The target was a lipocalin-like protein from Olleya.

Target sequence: MKYSFKLFFLLITSIALLSCNNNDDASNVNNTTTNPIIGDWLREDATDSFEYHIHFESENFGKIVTMVITEDNVISSANPFEWTIHNEILTIIDNEDFEHNTTVEYTDEGHLKIEGFSDLEFTKQ

Starting nanobody, numbered sequentially rather than by an antibody scheme: QLQLVESGGGLVQAGGSMRLSCAASRNIGPYVMGWHRQAPGKQRELVAKIGSSQAIYADSVKGRFTISRDNTKNTVYLQMNSLKVEDTAVYYCAADSFPEVVIYWGQGTQVTVSS

Backbone model:
């Protein structure tokens, strides 16, 4: 069972890397099937006992995952949201169906900044 | 970090109109903007809130008040028509971030409706 999951993850990782690059690499940032915001992003204030993640998934789904970590347990919550992105404007649709239009920036180190969402930076996992 | 400053309050006769403005120190696009009010001896209550285009209103002000926003001016407005004495309150501008409910508040502006 452990080997099957590890083998499955390795195959998915390899496919995902190949899926991020089409044979036409000259425009892979904007012509790929993968938006660079897609993935798991960890907020910079993480500790051994606390993690805050924002997940951007394909098909415009996302979730905020907050994790509280103890010696014996990980307690997590997930708050879903919908999103779109156009010309660096990230639109988040909250659970009351209100739209938040925010700006996305990446630092030189590749950290994600989302104006108005958090003053803290996020690192891709 | 986001600062909000209300203006436009004052004294008005019942049945009259007034427009409140709320100037923000930066881009309001990320926020759901709103107006709350607090009458003497009462708890602060929602009056209206607005996302990029959707707005909702408290039942007590529907049909009389209109919230709007101009993101190019970083400004939110509350047009108040057919004012009643019961509308007398301090009116606060608010900005709600997503997903953490960090509410930024203005200092408030007094609206007094006289009979």
């Amino acid at each position: 069972m452990k080997y099957s999951f590890k083998l499955f993850f390795l195959l998915i990782t390899s496919i995902a890397l190949l899926s991020c690059n089409n044979n036409d690499d000259a425009s892979n940032v904007n012509n790929t099937t993968t938006n660079p915001i897609i993935g798991d992003w960890l907020r910079e204030d993480a500790t051994d006992s606390f993690e805050y993640h924002i997940h951007f998934e394909s098909e415009n789904f996302g979730k905020i995952v907050t994790m509280v970590i103890t010696e014996d347990n990980v307690i997590s919550s997930a708050n879903p949201f919908e999103w779109t992105i156009h010309n660096e404007i990230l639109t988040i649709i909250d659970n009351e169906d209100f739209e938040h239009n925010t700006t996305v920036e990446y630092t030189d180190e590749g950290h994600l900044k989302i104006e108005g969402f958090s003053d803290l930076e996020f690192t891709k996992q | 970090q986001l600062q909000l400053v209300e203006s436009g309050g004052g004294l008005v006769q019942a049945g009259g109109s007034m427009r409140l403005s709320c100037a923000a120190s930066r881009n309001i696009g990320p926020y759901v903007m709103g107006w709350h009010r607090q009458a003497p001896g009462k708890q602060r209550e929602l009056v209206a809130k607005i996302g990029s285009s959707q707005a909702i209103y408290a039942d007590s002000v529907k049909g009389r008040f209109t919230i709007s926003r101009d993101n190019t001016k970083n400004t939110v407005y509350l047009q108040m028509n057919s004012l009643k004495v019961e509308d007398t309150a301090v009116y606060y501008c608010a900005a709600d971030s997503f997903p953490e409910v960090v509410i930024y508040w203005g200092q408030g502006t007094q609206v007094t409706v006289s009979s």

All structures, and all verdicts on whether binding rose, fell or held steady, were computed rather than measured.

## Step 1: Gly29Leu and Gln54Ile

With Gly29Leu in the binder's CDR1 and Gln54Ile in CDR2, predicted binding was far weaker than for the starting design, our baseline. Gly29 had made a backbone-to-backbone hydrogen bond with target Asn101, while Gln54 had rested against target Phe98. The variant could not be placed reliably, and neither substitution could be blamed alone.

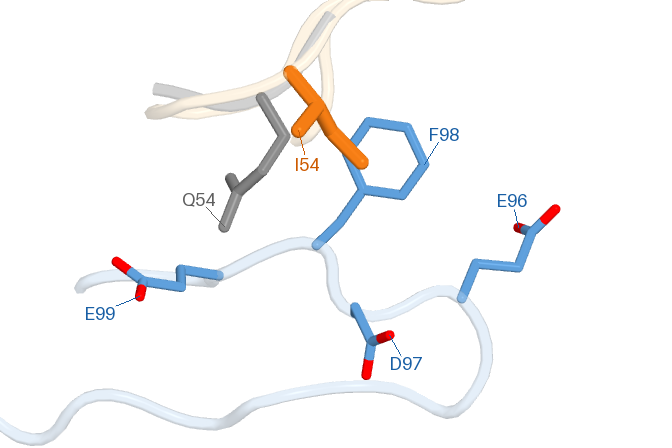
Gln54Ile beside target Glu96, Phe98 and Glu99, with the old side chain gray, the new one orange and target residues blue. These views use one predicted model apiece and draw its polar contacts as dashes; the text goes by what most predictions agree on, which may be fewer bonds.

## Step 2: Pro30Ala

Pro30Ala, in CDR1, was predicted to impair binding severely. The proline had hydrogen-bonded through its backbone to target His100 and nestled against target Asn101, Thr102, Glu115 and Gly116. Alanine gave no trustworthy complex, perhaps because the ring supplied both contact surface and loop rigidity.

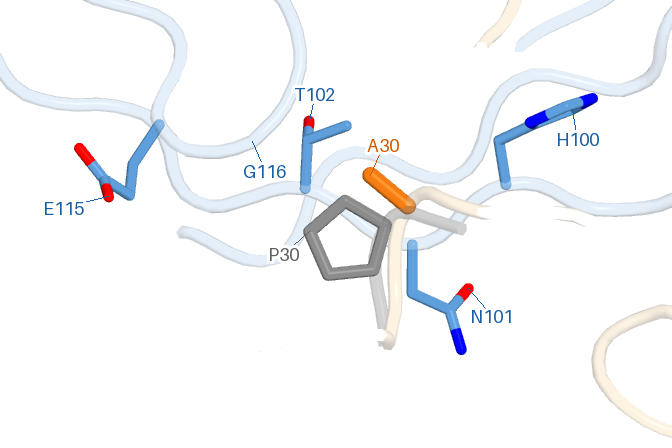
Pro30Ala among target His100, Asn101, Thr102, Glu115 and Gly116.

## Step 3: Asn27Gln and Ser52Thr

Asn27Gln in CDR1 and Ser52Thr in CDR2 sent computed binding sharply down. Asn27 had only grazed target Glu115, whereas Ser52 had hydrogen-bonded to target Glu99. Each substitution added just one carbon, yet no dependable pose emerged to explain the loss.

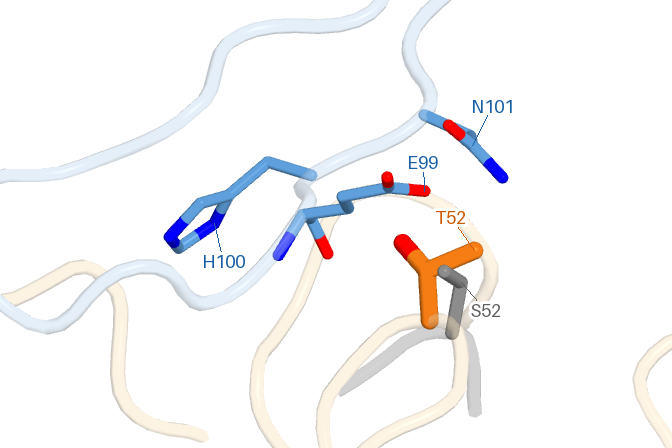
Ser52Thr, overlaid on the baseline pose, near target Glu99, His100 and Asn101.

## Step 4: Ser97Tyr

The CDR3 variant Ser97Tyr was predicted to bind far worse. Serine had lightly brushed target His100 and Gly116, and with tyrosine the binder's placement became uncertain. There may have been too little room for an aromatic ring.

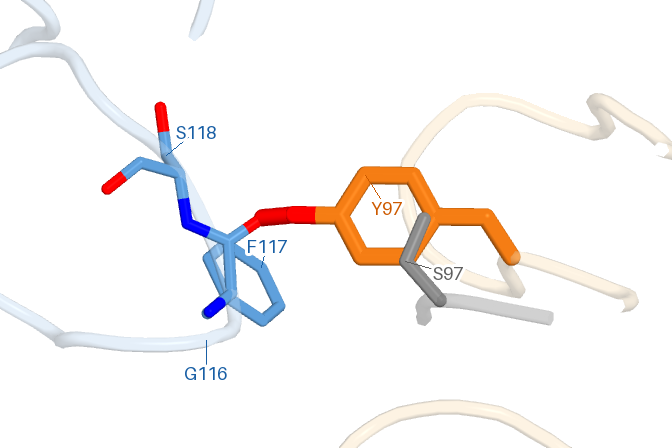
Ser97Tyr beside target Gly116, Phe117 and Ser118.

## Step 5: Gln54Lys

Gln54Lys, in CDR2, was predicted to boost binding and entered the baseline. Lysine kept glutamine's contact with target Phe98 and added a hydrogen bond to the backbone of target Glu96. A long, positively charged side chain plausibly suited this acidic stretch of the target.

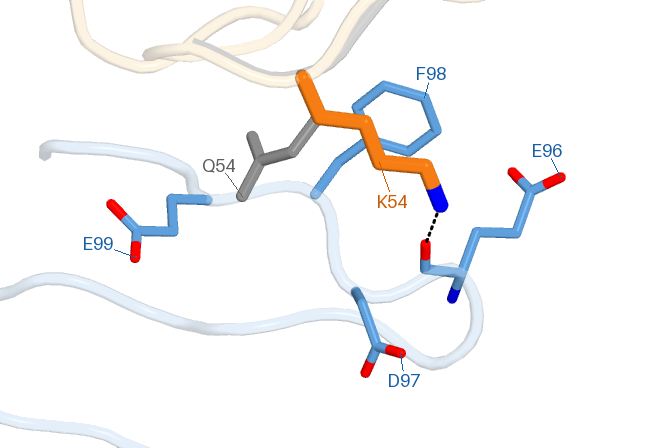
Gln54Lys with target Glu96, Asp97, Phe98 and Glu99.

## Step 6: Ile50Phe and Ile56Val

The CDR2 pair Ile50Phe and Ile56Val left predicted binding about the same and was not kept. Position 50 gave up a marginal touch on target Phe98, while valine leaned on that ring as Ile56 had. Binder Pro30 also lost contact with target Asn101, at no evident net cost.

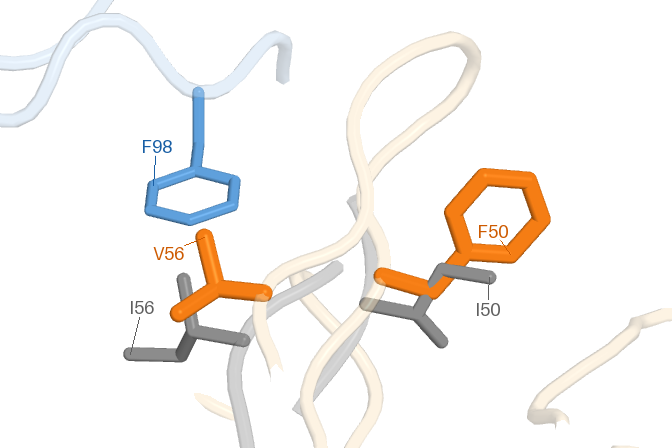
Ile50Phe and Ile56Val around target Phe98.

## Step 7: Lys54Tyr

After Lys54Tyr, computed binding went down steeply, so lysine stayed. It had bonded to the backbone of target Glu96 and lain against target Phe98, whereas the tyrosine variant had no convincing pose. A rigid, uncharged ring probably could not stand in for a flexible chain tipped with an amine.

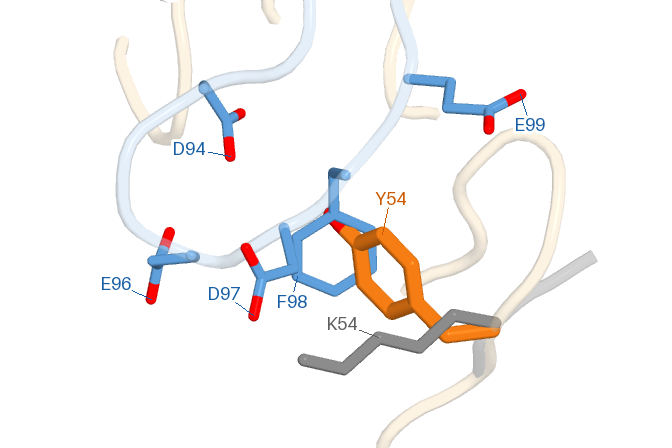
Lys54Tyr, overlaid on the baseline pose, near target Glu96, Asp97 and Phe98.

## Step 8: Pro99Phe

Pro99Phe, in CDR3, made predicted binding stronger and was carried forward. Proline had touched target Ile64 and Phe117. Phenylalanine kept those contacts, reached target Ile54, Ile92 and Ile114, and hydrogen-bonded through its backbone to target Tyr52. The larger ring appeared to fill a hydrophobic patch more fully.

The pose shifted as well. Binder Asn27 now lay against target Glu115 and hydrogen-bonded to it, binder Ser52 paired its backbone with that of target Glu99, and binder Pro30 left target Asn101. Some of the gain may therefore have arisen beyond the ring itself.

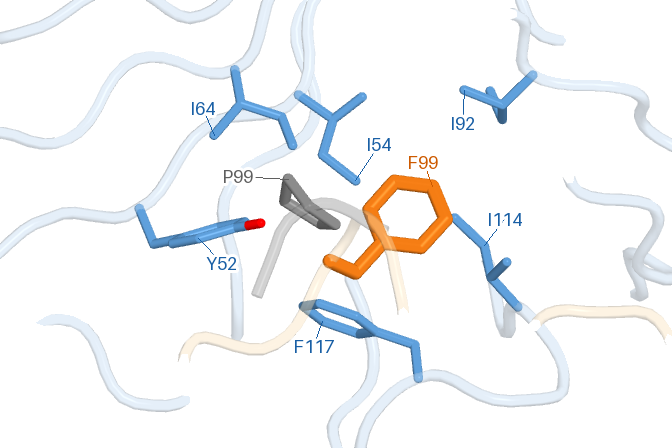
Pro99Phe among target Tyr52, Ile54, Ile64, Ile92, Ile114 and Phe117.

## Step 9: Gly29Ser and Pro30His

Together, Gly29Ser and Pro30His were predicted to diminish binding greatly. The original CDR1 residues had used their backbones to bond to target Asn101 and His100, with proline also against target Thr102 and Gly116. As in steps 1 and 2, no reliable complex emerged. The loop may have needed its glycine-proline geometry, although glycine was never replaced alone.

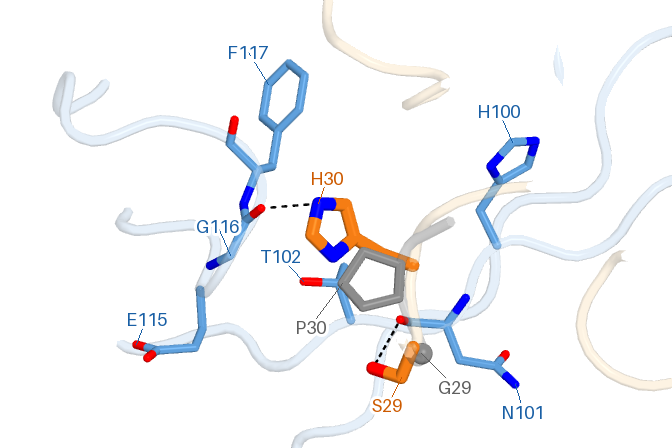
Gly29Ser and Pro30His near target His100, Asn101, Thr102 and Gly116.

## Step 10: Asn27Tyr and Val32His

With Asn27Tyr and Val32His in CDR1, the nanobody was predicted to bind much worse. Asn27 had hydrogen-bonded to target Glu115, and Val32 had sat against target Phe98 and His100. A larger, polar histidine may have fitted poorly there, but with paired substitutions and an unresolved pose, that remained a guess.

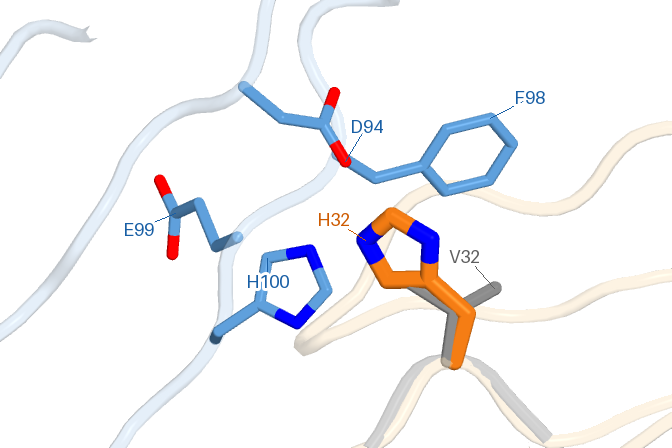
Val32His, overlaid on the baseline pose, near target Phe98 and His100.

## Step 11: Tyr31Phe

Tyr31Phe removed a hydroxyl from CDR1, and predicted binding was weaker. Both rings merely skimmed target His100 and Gly116, so the contacts did not explain the difference.

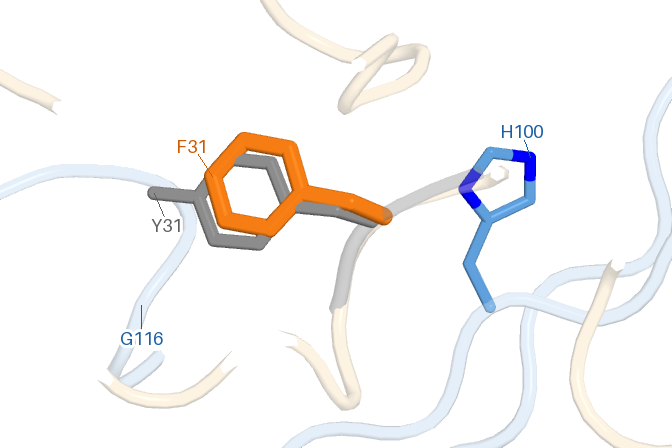
Tyr31Phe beside target His100 and Gly116.

## Step 12: Lys49Met

Lys49Met, in CDR2, was predicted to impair binding. Lysine had formed a salt bridge with target Glu96 and rested on target Phe98. The variant took a different pose, with methionine against target Pro80. Because methionine is similar in length but neutral, the charge had probably helped orient the binder.

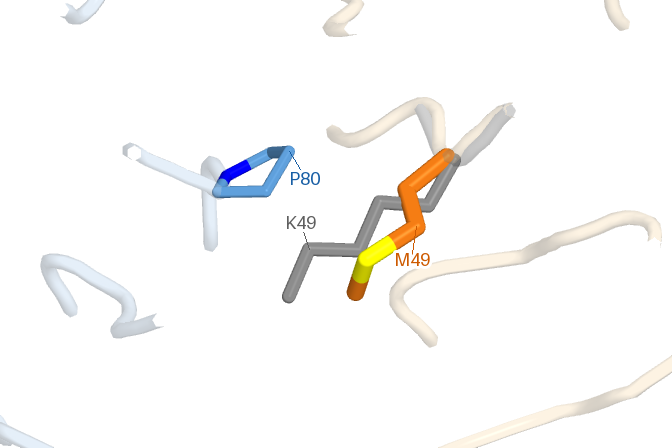
Lys49Met near target Pro80, with the old binder overlaid on the new pose.

## Step 13: Ser52Gly and Val101Gln

With Ser52Gly in CDR2 and Val101Gln in CDR3, computed binding went up, and both joined the baseline. Valine had had no stable partner, but glutamine paired its backbone with that of target Lys6 and lay against target Phe8. Glycine gave up serine's hydrogen bonding to target Glu99. Binder Phe98 also lost contact with target Asn79, and binder Phe99 with target Ile64. The new contacts may have outweighed these losses, but neither substitution was tested alone.

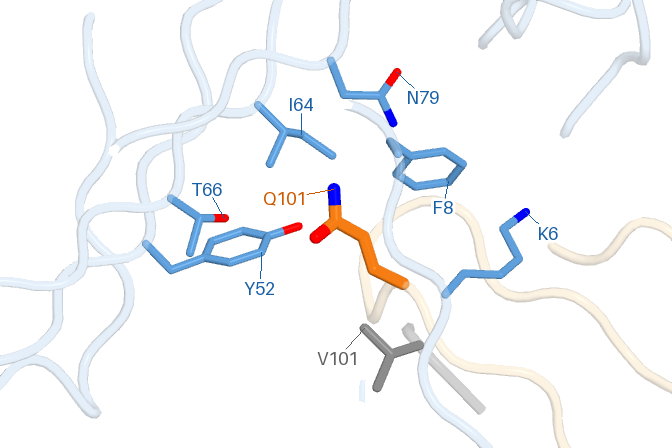
Val101Gln with target Lys6, Phe8, Tyr52, Ile64 and Asn79.

## Step 14: Ile56Leu

Ile56Leu, in CDR2, made no appreciable difference to predicted binding, so isoleucine stayed. Leucine met target Phe98 just as isoleucine and valine had, suggesting that the exact aliphatic shape mattered little.

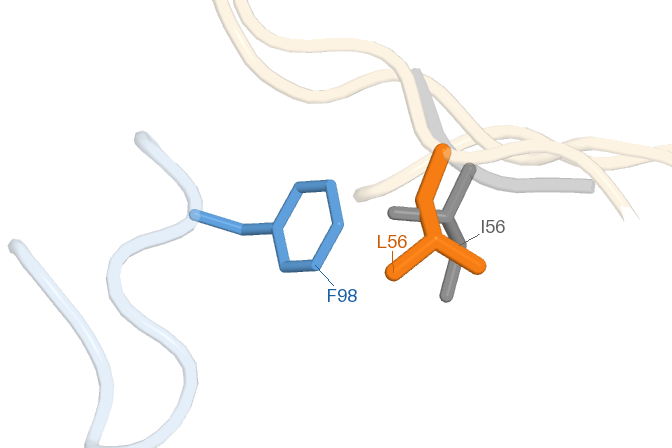
Ile56Leu beside target Phe98.

## Step 15: Asn27Tyr and Gln101Leu

Asn27Tyr in CDR1 and Gln101Leu in CDR3 were together predicted to diminish binding. Tyrosine lost the hydrogen bond to target Glu115, only grazing it and target Asn101. Leucine kept the backbone bond to target Lys6 but lost target Phe8. Elsewhere, binder Phe99 regained target Ile64, while binder Pro30 parted from target Glu115. Either substitution could have caused the decline.

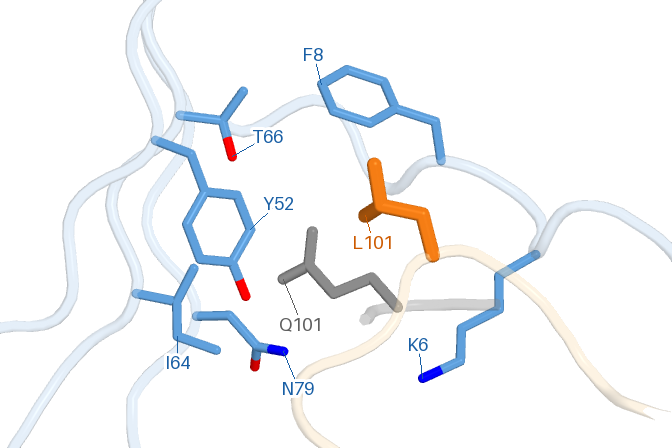
Gln101Leu with target Lys6, Phe8, Tyr52 and Ile64.

## Step 16: Phe99Trp and Val102Thr

With Phe99Trp and Val102Thr in CDR3, computed binding held roughly steady, and the baseline was retained. Tryptophan kept phenylalanine's contacts and added target Ile64, whereas threonine lost valine's contacts with target Tyr3 and Phe5. A gain and a loss may have cancelled, or both may have been minor.

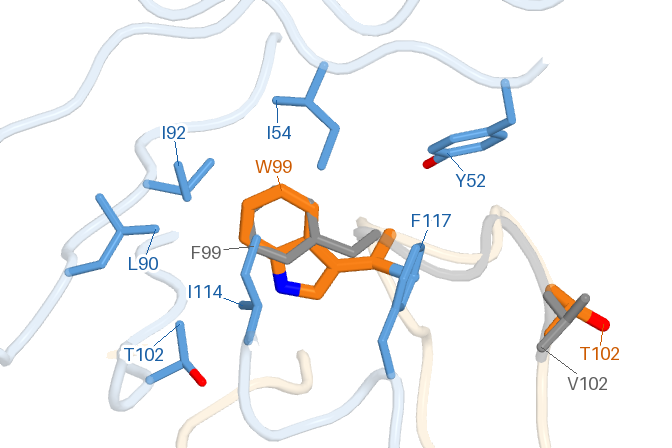
Phe99Trp and Val102Thr, with target Tyr52, Ile54, Leu90, Ile92, Ile114 and Phe117.

## What the predictions favored

The best design carried Ser52Gly, Gln54Lys, Pro99Phe and Val101Gln. It was predicted to bind far better than the start, with moderate confidence in its modelled interface.

Final sequence: QLQLVESGGGLVQAGGSMRLSCAASRNIGPYVMGWHRQAPGKQRELVAKIGGSKAIYADSVKGRFTISRDNTKNTVYLQMNSLKVEDTAVYYCAADSFFEQVIYWGQGTQVTVSS

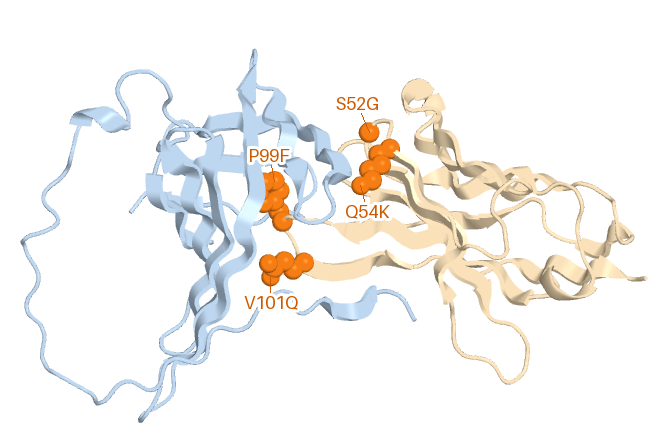
The whole final complex, with the target pale blue, the binder pale orange and side chains differing from the start as orange spheres.

In CDR3, the predictions favored large aromatic side chains against the target's hydrophobic surface. Binder Phe98, never varied, contacted target Ile64, Phe81 and Ile92, while binder Phe99 covered target Ile54, Leu90, Ile92, Ile114 and Phe117. Binder Gln101, Val102, Ile103 and framework Trp105 ran along the target's N-terminal segment, where binder Asp96 formed a salt bridge with target Lys6.

In CDR2, they favored lysines at 49 and 54 facing target Glu96, with an aliphatic residue at 56 against target Phe98. In CDR1, they favored keeping Gly29 and Pro30 for backbone bonding to target Asn101 and His100, along with Tyr31 and, on evidence from paired substitutions only, Asn27 and Val32.

The changes to avoid were disturbing that glycine-proline pair, replacing either lysine with a neutral residue, removing the hydroxyl of Tyr31, and putting a bulky ring at binder position 97.